# Nanobody substitutions at the surface of a Sulfuricurvum thioredoxin

The target is a thioredoxin from Sulfuricurvum. Its site is mostly helical, mixing charged and hydrophobic side chains, with a loop alongside.

Target sequence: MKKIIFTLLVLTFSLFGADIKWEKDIVSAVDRAAKEKKPLMVLVTKNGCRWCEVLKEKTLKTPKVVSIVNHDFVAYEGVVDEGTVPPSLMTQGTPATWFIKGKSPMFEPIMGAVESEDFLKALDIVKQEYKKSATQK

Starting nanobody: QVQLQESGGGLVQAGGSLRLSCAASGITFGPFVMAWYRQTPGKQRERIAIIYGDGDTDYVDSVKGRFTISRDDAKNTMYLQMNSLIPEDTAVYYCNLERLKRGRLREFWGRGTQVTVSS

Predicted starting complex, target first:
């Protein structure tokens, strides 16, 4: 019986990268983004928000999205009901996605459950903008 | 206004090569993503290649290994090198550019350039 071989093959097909690494709090997220010289992605959600669930369970579960966010960004989720949204990033609706350099938004927030194809384009545009600003001394 | 102009299309024999160019003008601010699409009569326009700001690329399987997308940001120009052309590559080829504006992706399109591959 070759159960060990099948078990090893399953273990070598990693399921890593299924989840975005969310920072615990906004202070640590800002500090890590500054140290690593990465843009900060702030997702604003609320409890009972259907489109927040669509974004988080479809777009933000896409392997390429997860890989890029975990590698090239620092990610934080603020939940309106939990009082964890930075006041300056509060939006009229949810979900909203902000991209931050230092303490300043780089763009207006992206509103709604954007599909993964468009989300990947947005991530790339943010990386390009971040890189241009980072070349100044 | 952003304007896109394709060039380099034409008639080519099967097995031949073409290089398409897309010059972008009217872009004074912000970064963008660029792509090539193609369309045959009666079918939906399909994206065949995309290039990101870091130089990462994706292709549809039907052109992978034969077509190469590239960009020159200093010239605001994108290219499509098309090798080993086959009659099925006959289409109008469109340049596409996307940028973020007011929290939304905004698309711009060229007028297209005809590529015809004869057997």
């Amino acid at each position: 019986m070759k159960k060990i071989i099948f078990t090893l093959l399953v273990l070598t097909f990693s399921l890593f990268g299924a989840d975005i690494k969310w920072e615990k709090d906004i202070v640590s997220a800002v500090d890590r983004a500054a140290k690593e010289k990465k843009p900060l992605m702030v997702l604003v959600t609320k409890n009972g928000c259907r489109w927040c669930e669509v974004l988080k369970e479809k777009t933000l579960k896409t392997p390429k999205v997860v890989s890029i966010v975990n590698h090239d960004f620092v990610a934080y989720e603020g939940v309106v009901d939990e009082g964890t949204v930075p006041p300056s990033l509060m939006t009229q609706g949810t979900p909203a996605t902000w991209f931050i350099k230092g303490k300043s938004p780089m763009f207006e927030p992206i509103m709604g459950a954007v599909e993964s194809e468009d989300f990947l384009k947005a991530l790339d545009i943010v990386k390009q903008e971040y890189k241009k600003s980072a070349t100044q001394k | 206004q952003v304007q896109l102009q394709e060039s380099g299309g034409g008639l080519v024999q099967a097995g031949g090569s073409l290089r398409l160019s897309c010059a972008a003008s009217g872009i004074t601010f912000g970064p963008f993503v660029m792509a090539w699409y193609r369309q045959t009569p009666g079918k939906q326009r399909e994206r065949i290649a995309i290039i990101y700001g870091d130089g990462d690329t994706d292709y549809v399987d039907s052109v992978k290994g034969r077509f190469t997308i590239s960009r020159d940001d200093a010239k605001n120009t994108m290219y499509l090198q098309m090798n080993s052309l086959i009659p099925e590559d006959t289409a109008v080829y469109y340049c596409n550019l996307e940028r973020l504006k007011r929290g939304r992706l905004r698309e711009f399109w060229g007028r297209g350039t005809q590529v015809t591959v004869s057997s």

All structures and binding effects here are model predictions, and experiments might show something different. Numbering runs sequentially along each chain, without an antibody scheme. Each step alters the parent, meaning the best nanobody so far, and is compared with it.

## Step 1: Asp58Ile

Problem: Does it matter if CDR2 trades an acid for a hydrophobic side chain?

Solution: Asp58Ile leaves predicted binding about the same. Neither residue holds a steady contact with the target, which may explain the indifference. The starting design remains the parent.

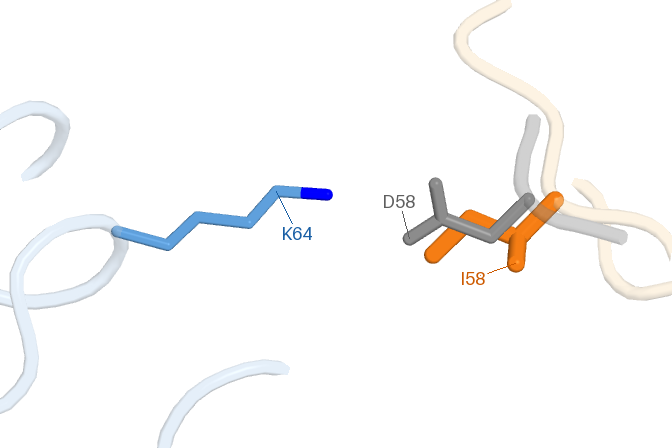
Asp58Ile near target Lys64, with the old side chain gray, the new one orange and the target blue. Dashes in these pictures mark polar contacts in a single prediction; the description keeps to bonds found in a majority of the models.

## Step 2: Tyr52Lys and Leu105Trp

Problem: What follows from a positive charge in CDR2 and a bulky ring in CDR3?

Solution: Tyr52Lys with Leu105Trp is strongly disfavored by the calculation and is dropped. In the parent, Tyr52 rests against target Lys121 and Asp124, and Leu105 against target Asp118 and Lys121. The variant cannot be placed reliably. Repulsion from Lys121 or crowding by tryptophan could be responsible.

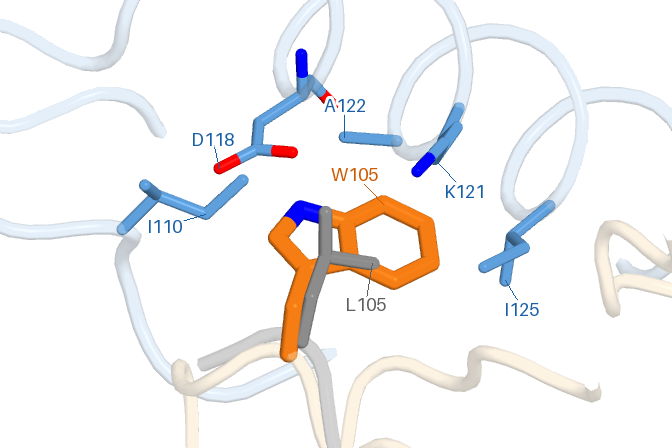
Leu105Trp overlaid on the parent's pose, near target Asp118, Lys121 and Ile125.

## Step 3: Val33Thr

Problem: Can threonine stand in for a similarly shaped CDR1 valine?

Solution: Val33Thr is expected to hurt greatly, so valine stays. It nestles among target Lys121, Asp124 and Ile125, whereas the variant has no dependable binding geometry. Threonine replaces a methyl with a hydroxyl, which is probably costly to shield from water here.

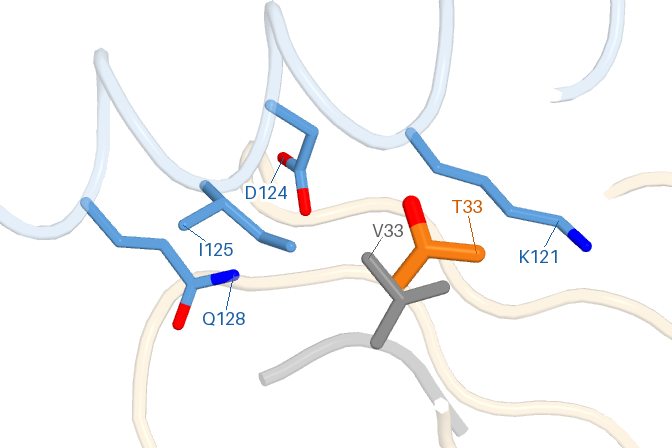
Val33Thr on the parent's pose, beside target Lys121, Asp124 and Ile125.

## Step 4: Val33Arg, Tyr52Phe, Asp56Asn and Leu100Phe

Problem: What happens when all three CDRs change together?

Solution: The calculation heavily disfavors Val33Arg, Tyr52Phe, Asp56Asn and Leu100Phe, and the parent stands. Besides altering helix contacts at binder positions 33 and 52, the set removes the charge that pairs Asp56 with target Lys64. It also enlarges Leu100, which lies against target Phe107, Ile110 and Ile125. The new arrangement is uncertain, and no single substitution can be blamed.

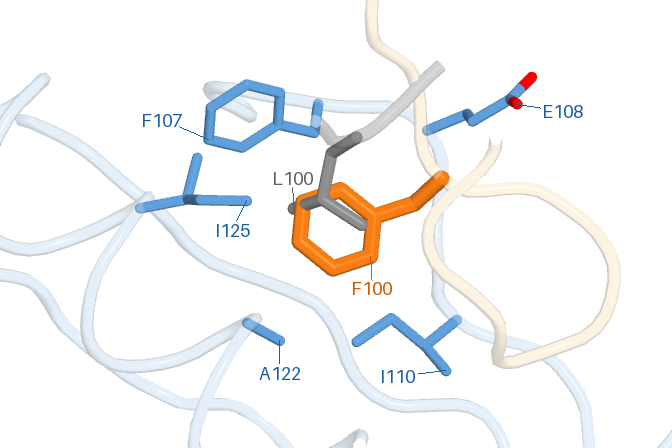
Leu100Phe with target Phe107, Ile110 and Ile125.

## Step 5: Leu105His

Problem: How does histidine fare where CDR3 meets charged target residues?

Solution: Leu105His is strongly disfavored and is discarded. Leucine lies along target Asp118 and Lys121, but the variant finds no convincing fit. Even charged residues have nonpolar carbon stems, which may suit leucine better than a polar ring.

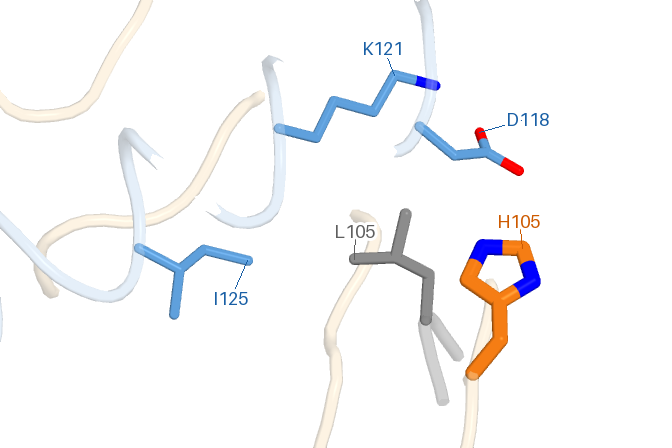
Leu105His superimposed on the parent's pose, near target Asp118, Lys121 and Ile125.

## Step 6: Tyr52Asn

Problem: Can a small amide take over from the CDR2 tyrosine?

Solution: Tyr52Asn is expected to hurt badly, and the parent is kept. Tyrosine offers a broad surface to target Lys121 and Asp124. Asparagine probably cannot cover it, although the variant's contacts are unresolved.

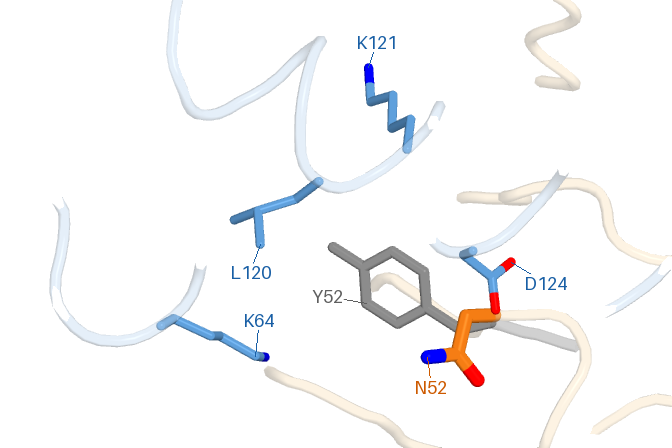
Tyr52Asn laid onto the parent's pose, with target Leu120, Lys121 and Asp124.

## Step 7: Pro31Ile

Problem: What does exchanging the CDR1 proline for isoleucine do?

Solution: Pro31Ile is disfavored by a wide margin, so proline remains. It sits against target Ile125, Gln128 and Glu129, while the variant lacks a trustworthy placement. Proline restricts the backbone, so both its fit and its shaping of the loop may matter.

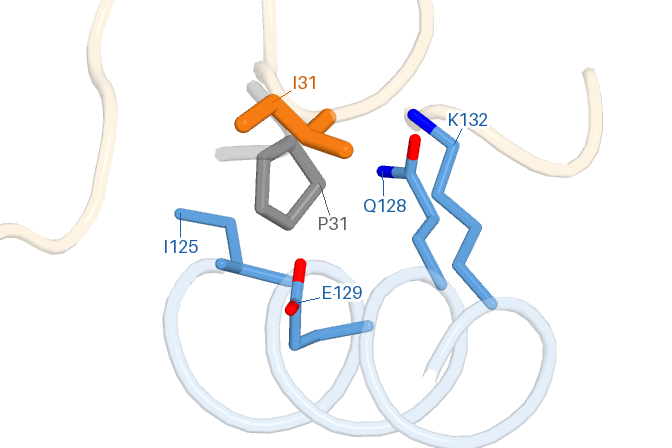
Pro31Ile beside target Ile125, Gln128 and Glu129.

## Step 8: Tyr52Val

Problem: How does a compact hydrophobic residue compare with tyrosine?

Solution: The calculation strongly disfavors Tyr52Val, which is set aside. No reliable complex emerges. Valine probably lacks the ring's reach toward target Lys121 and Asp124, suggesting that hydrophobicity alone is insufficient.

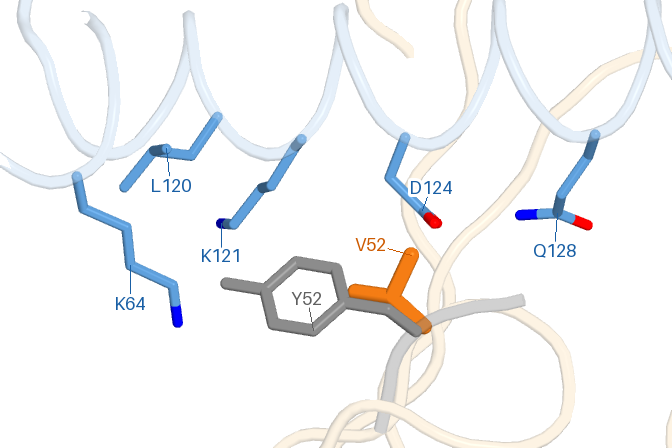
Tyr52Val on the parent's pose, near target Leu120, Lys121 and Asp124.

## Step 9: Gly103Asn

Problem: What if the glycine within CDR3 gains a side chain?

Solution: Gly103Asn is expected to hurt severely and is not retained. Glycine only grazes the target loop from Glu108 to Met111, and the variant's placement is unclear. Such light contacts do not explain the loss, though the turn may need glycine's backbone freedom.

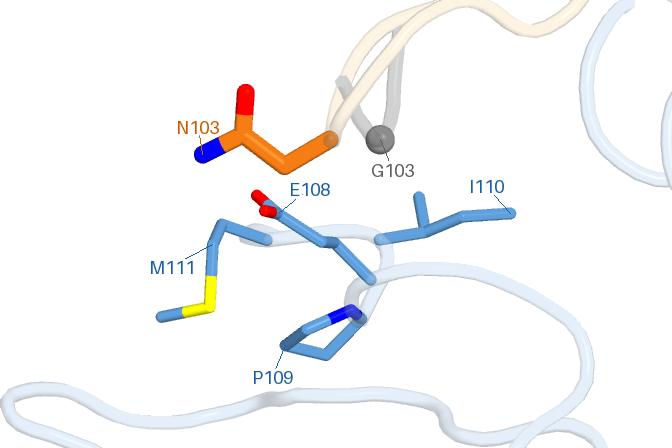
Gly103Asn beside target Glu108, Pro109, Ile110 and Met111.

## Step 10: Val33Arg, Tyr52Phe, Arg99Gly and Leu100Phe

Problem: What comes of adding one arginine, removing another and introducing two phenylalanines?

Solution: Together, Val33Arg, Tyr52Phe, Arg99Gly and Leu100Phe are heavily disfavored, leaving the parent in place. Binder Arg99 only brushes target Ile125, whereas Val33 and Leu100 fit against it and Tyr52 meets the same helix. Crowding or a loosened CDR3 is plausible, but the variant gives no dependable structure to examine.

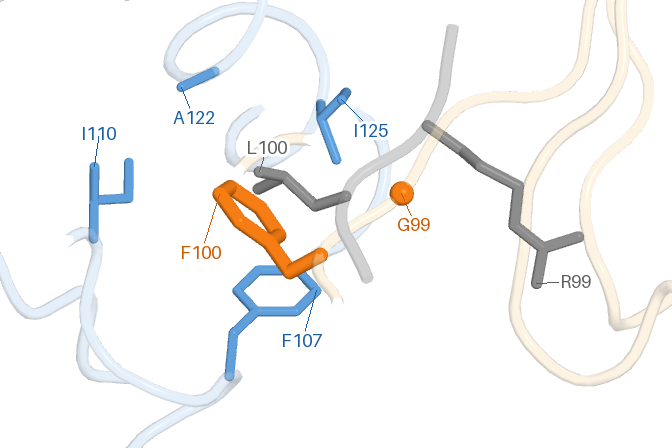
Leu100Phe and Arg99Gly with target Phe107, Ile110 and Ile125.

## Step 11: Phe32Thr and Asp58Ile

Problem: How does a smaller CDR1 residue combine with isoleucine in CDR2?

Solution: Phe32Thr with Asp58Ile is favored by the calculation, and this design becomes the parent. Binder position 32 keeps its backbone hydrogen bond to target Gln128, position 58 still lacks a steady partner, and binder Asp54 loses its salt bridge to target Lys127. Asp58Ile alone was neutral, which points to threonine or the combination, but the contacts do not explain the gain.

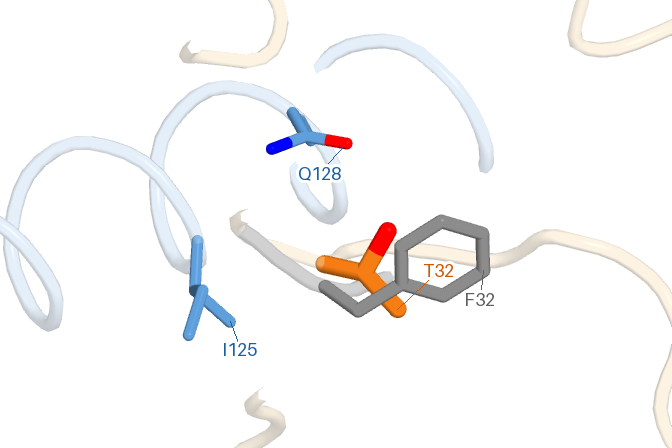
Phe32Thr near target Ile125 and Gln128.

## Step 12: Tyr52Arg, Arg99Met, Leu100Ile and Arg102Trp

Problem: What if CDR2 gains an arginine while CDR3 becomes more hydrophobic?

Solution: Tyr52Arg, Arg99Met, Leu100Ile and Arg102Trp are expected to hurt greatly, and none is kept. The original arginines only skim target Ile125 and Glu108. Losing the binder's ring beside target Lys121, or reshaping Leu100, may matter more, but the effects are entangled and the new contacts unknown.

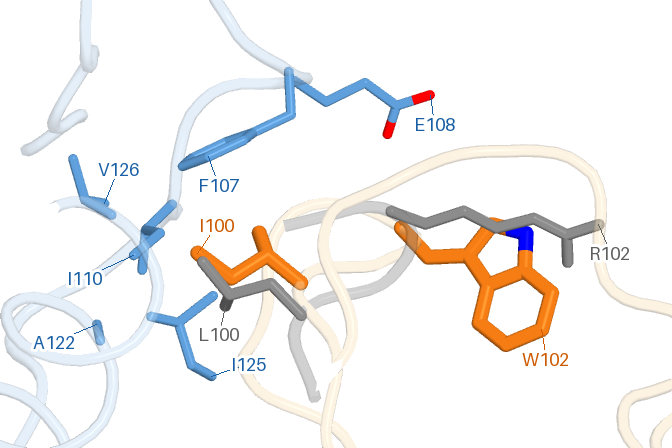
Leu100Ile and Arg102Trp with target Phe107, Glu108, Ile110 and Ile125.

## Step 13: Pro31Arg and Leu100Val

Problem: What results from lengthening a CDR1 side chain and shortening one in CDR3?

Solution: Pro31Arg with Leu100Val is sharply disfavored, so the parent holds. Both original residues contact target Ile125, and the variant has no clear docking arrangement. Arginine may disturb CDR1, while valine may fall short of target Phe107 and Ile110.

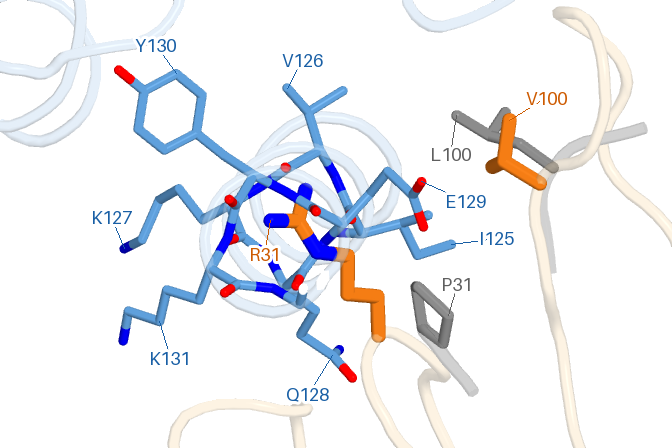
Pro31Arg and Leu100Val overlaid on the parent's pose, with target Ile125, Gln128 and Glu129.

## Step 14: Ile50Leu

Problem: Does moving a side chain's branch point in CDR2 make a difference?

Solution: Ile50Leu is expected to help and is carried forward. Both isomers make only glancing contact with target Lys121, so the contacts offer no explanation. Leucine may simply settle more comfortably within the nanobody.

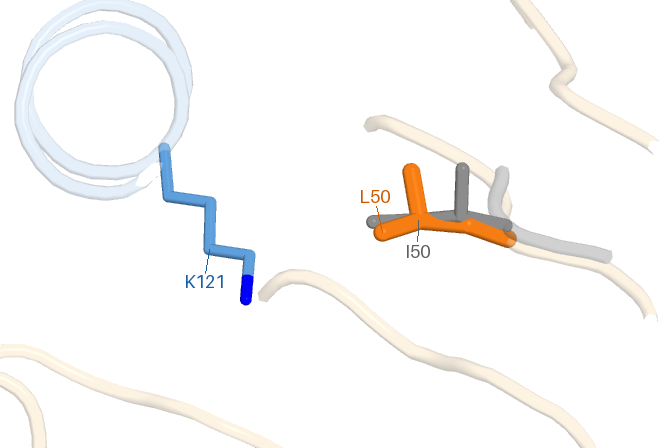
Ile50Leu beside target Lys121.

## Step 15: Thr32Gln, Val33Ile, Glu98Trp and Leu100Arg

Problem: How do larger side chains across CDR1 and CDR3 fare?

Solution: The calculation strongly disfavors Thr32Gln, Val33Ile, Glu98Trp and Leu100Arg, and the set is dropped. Binder Glu98, though close to the like-charged target Asp118, forms a salt bridge with target Lys121 that tryptophan cannot make. Arginine brings charge to where Leu100 meets target Phe107, Ile110, Ala122 and Ile125. Either could be costly, as could the added CDR1 bulk, but the variant's geometry is unresolved.

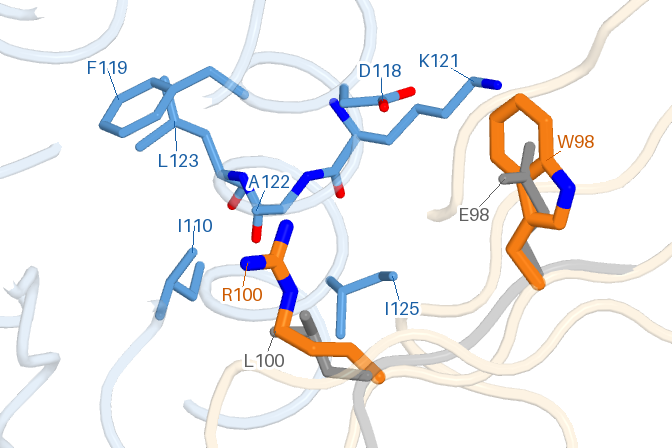
Leu100Arg and Glu98Trp on the parent's pose, with target Ile110, Asp118, Lys121 and Ile125.

## Step 16: Phe29Gln and Thr32Tyr

Problem: What if CDR1 loses a ring at one position and gains one at another?

Solution: Phe29Gln with Thr32Tyr is about neutral in the calculation, and the parent is unchanged. The faint contact at binder position 29 shifts from target Gln128 to Lys132. Binder position 32 still hydrogen bonds to Gln128 through the backbone, which may be why it accepts different side chains.

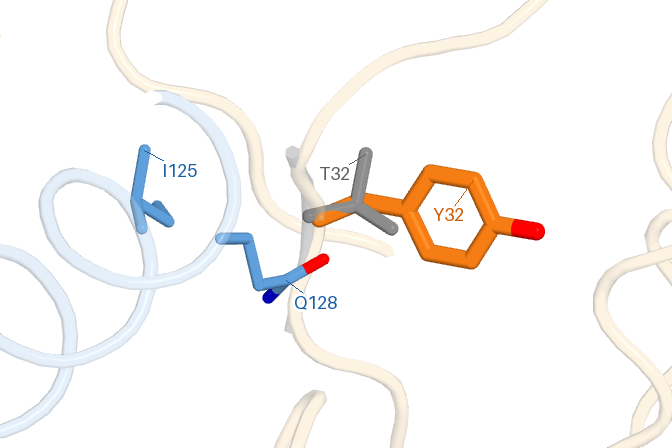
Thr32Tyr near target Ile125 and Gln128.

## Step 17: Phe29Gln, Gly30Asp, Thr32Tyr and Tyr52Phe

Problem: How does that pair behave with an acid added to CDR1 and a hydroxyl removed from CDR2?

Solution: Phe29Gln, Gly30Asp, Thr32Tyr and Tyr52Phe are together expected to help, and all are kept. Binder Gln29 gains a backbone hydrogen bond to target Lys132, which binder Asp30 lightly contacts, and Tyr32 preserves the bond to target Gln128. The ring at position 52 now meets target Leu120 instead of Lys121, a reasonable match for phenylalanine, and stays against Asp124.

Elsewhere in the binder, Leu50 settles against target Glu117 and Lys121, Asp54 regains its bridge to target Lys127, and Arg47 no longer lies close to the like-charged Lys121. Given step 16, the gain seems to require Gly30Asp, Tyr52Phe or both, but neither is isolated.

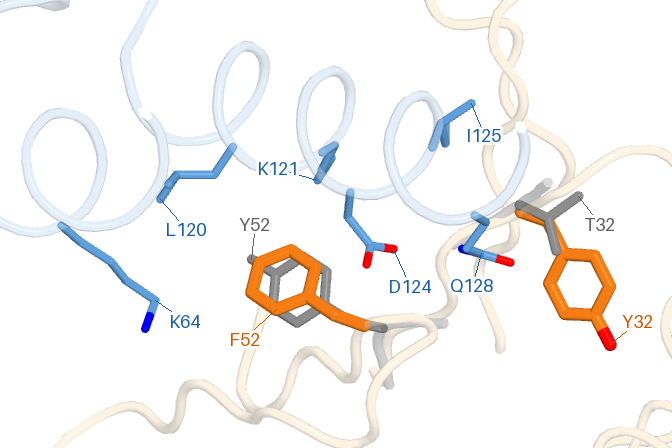
Tyr52Phe and Thr32Tyr with target Leu120, Lys121, Asp124 and Gln128.

## The resulting design

The design from step 17 is the best overall, and the calculation favors it strongly over the start, with a confidently predicted interface. It carries Phe29Gln, Gly30Asp, Phe32Tyr, Ile50Leu, Tyr52Phe and Asp58Ile, the last of which now rests against target Lys64.

Final nanobody: QVQLQESGGGLVQAGGSLRLSCAASGITQDPYVMAWYRQTPGKQRERIALIFGDGDTIYVDSVKGRFTISRDDAKNTMYLQMNSLIPEDTAVYYCNLERLKRGRLREFWGRGTQVTVSS

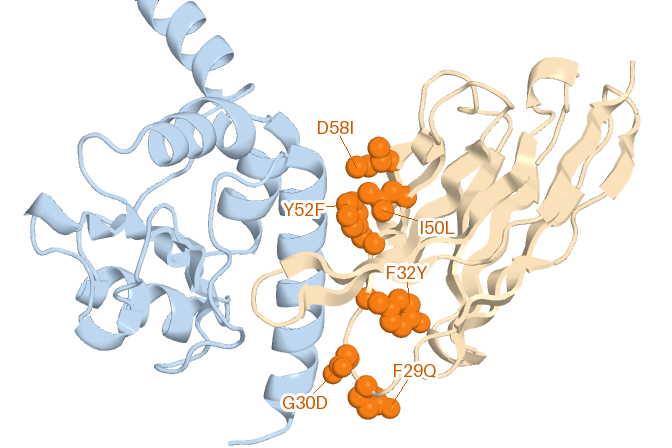
The final complex, with the target pale blue, the binder pale orange and side chains that differ from the start as orange spheres.

## What this target wants from a binder

The predictions favor closely fitted nonpolar side chains along the target helix. Binder Pro31, Val33 and Leu100 surround target Ile125, with Leu100 also reaching target Phe107 and Ile110. Binder Leu50 and Leu105 lie against target Lys121, and an aromatic ring at position 52 covers target Leu120 and Asp124.

Around this core, the favored design pairs binder Arg47, Asp54, Asp56 and Glu98 with target Glu117, Lys127, Lys64 and Lys121, respectively. Binder positions 29, 32 and 53 add backbone hydrogen bonds, and the first two accept varied side chains.

The predictions argue against polarity at binder position 33, histidine at 105, nonaromatic residues at 52, and replacing Pro31 or Gly103. Keeping Leu100 also looks prudent, although its replacements appear only alongside other substitutions.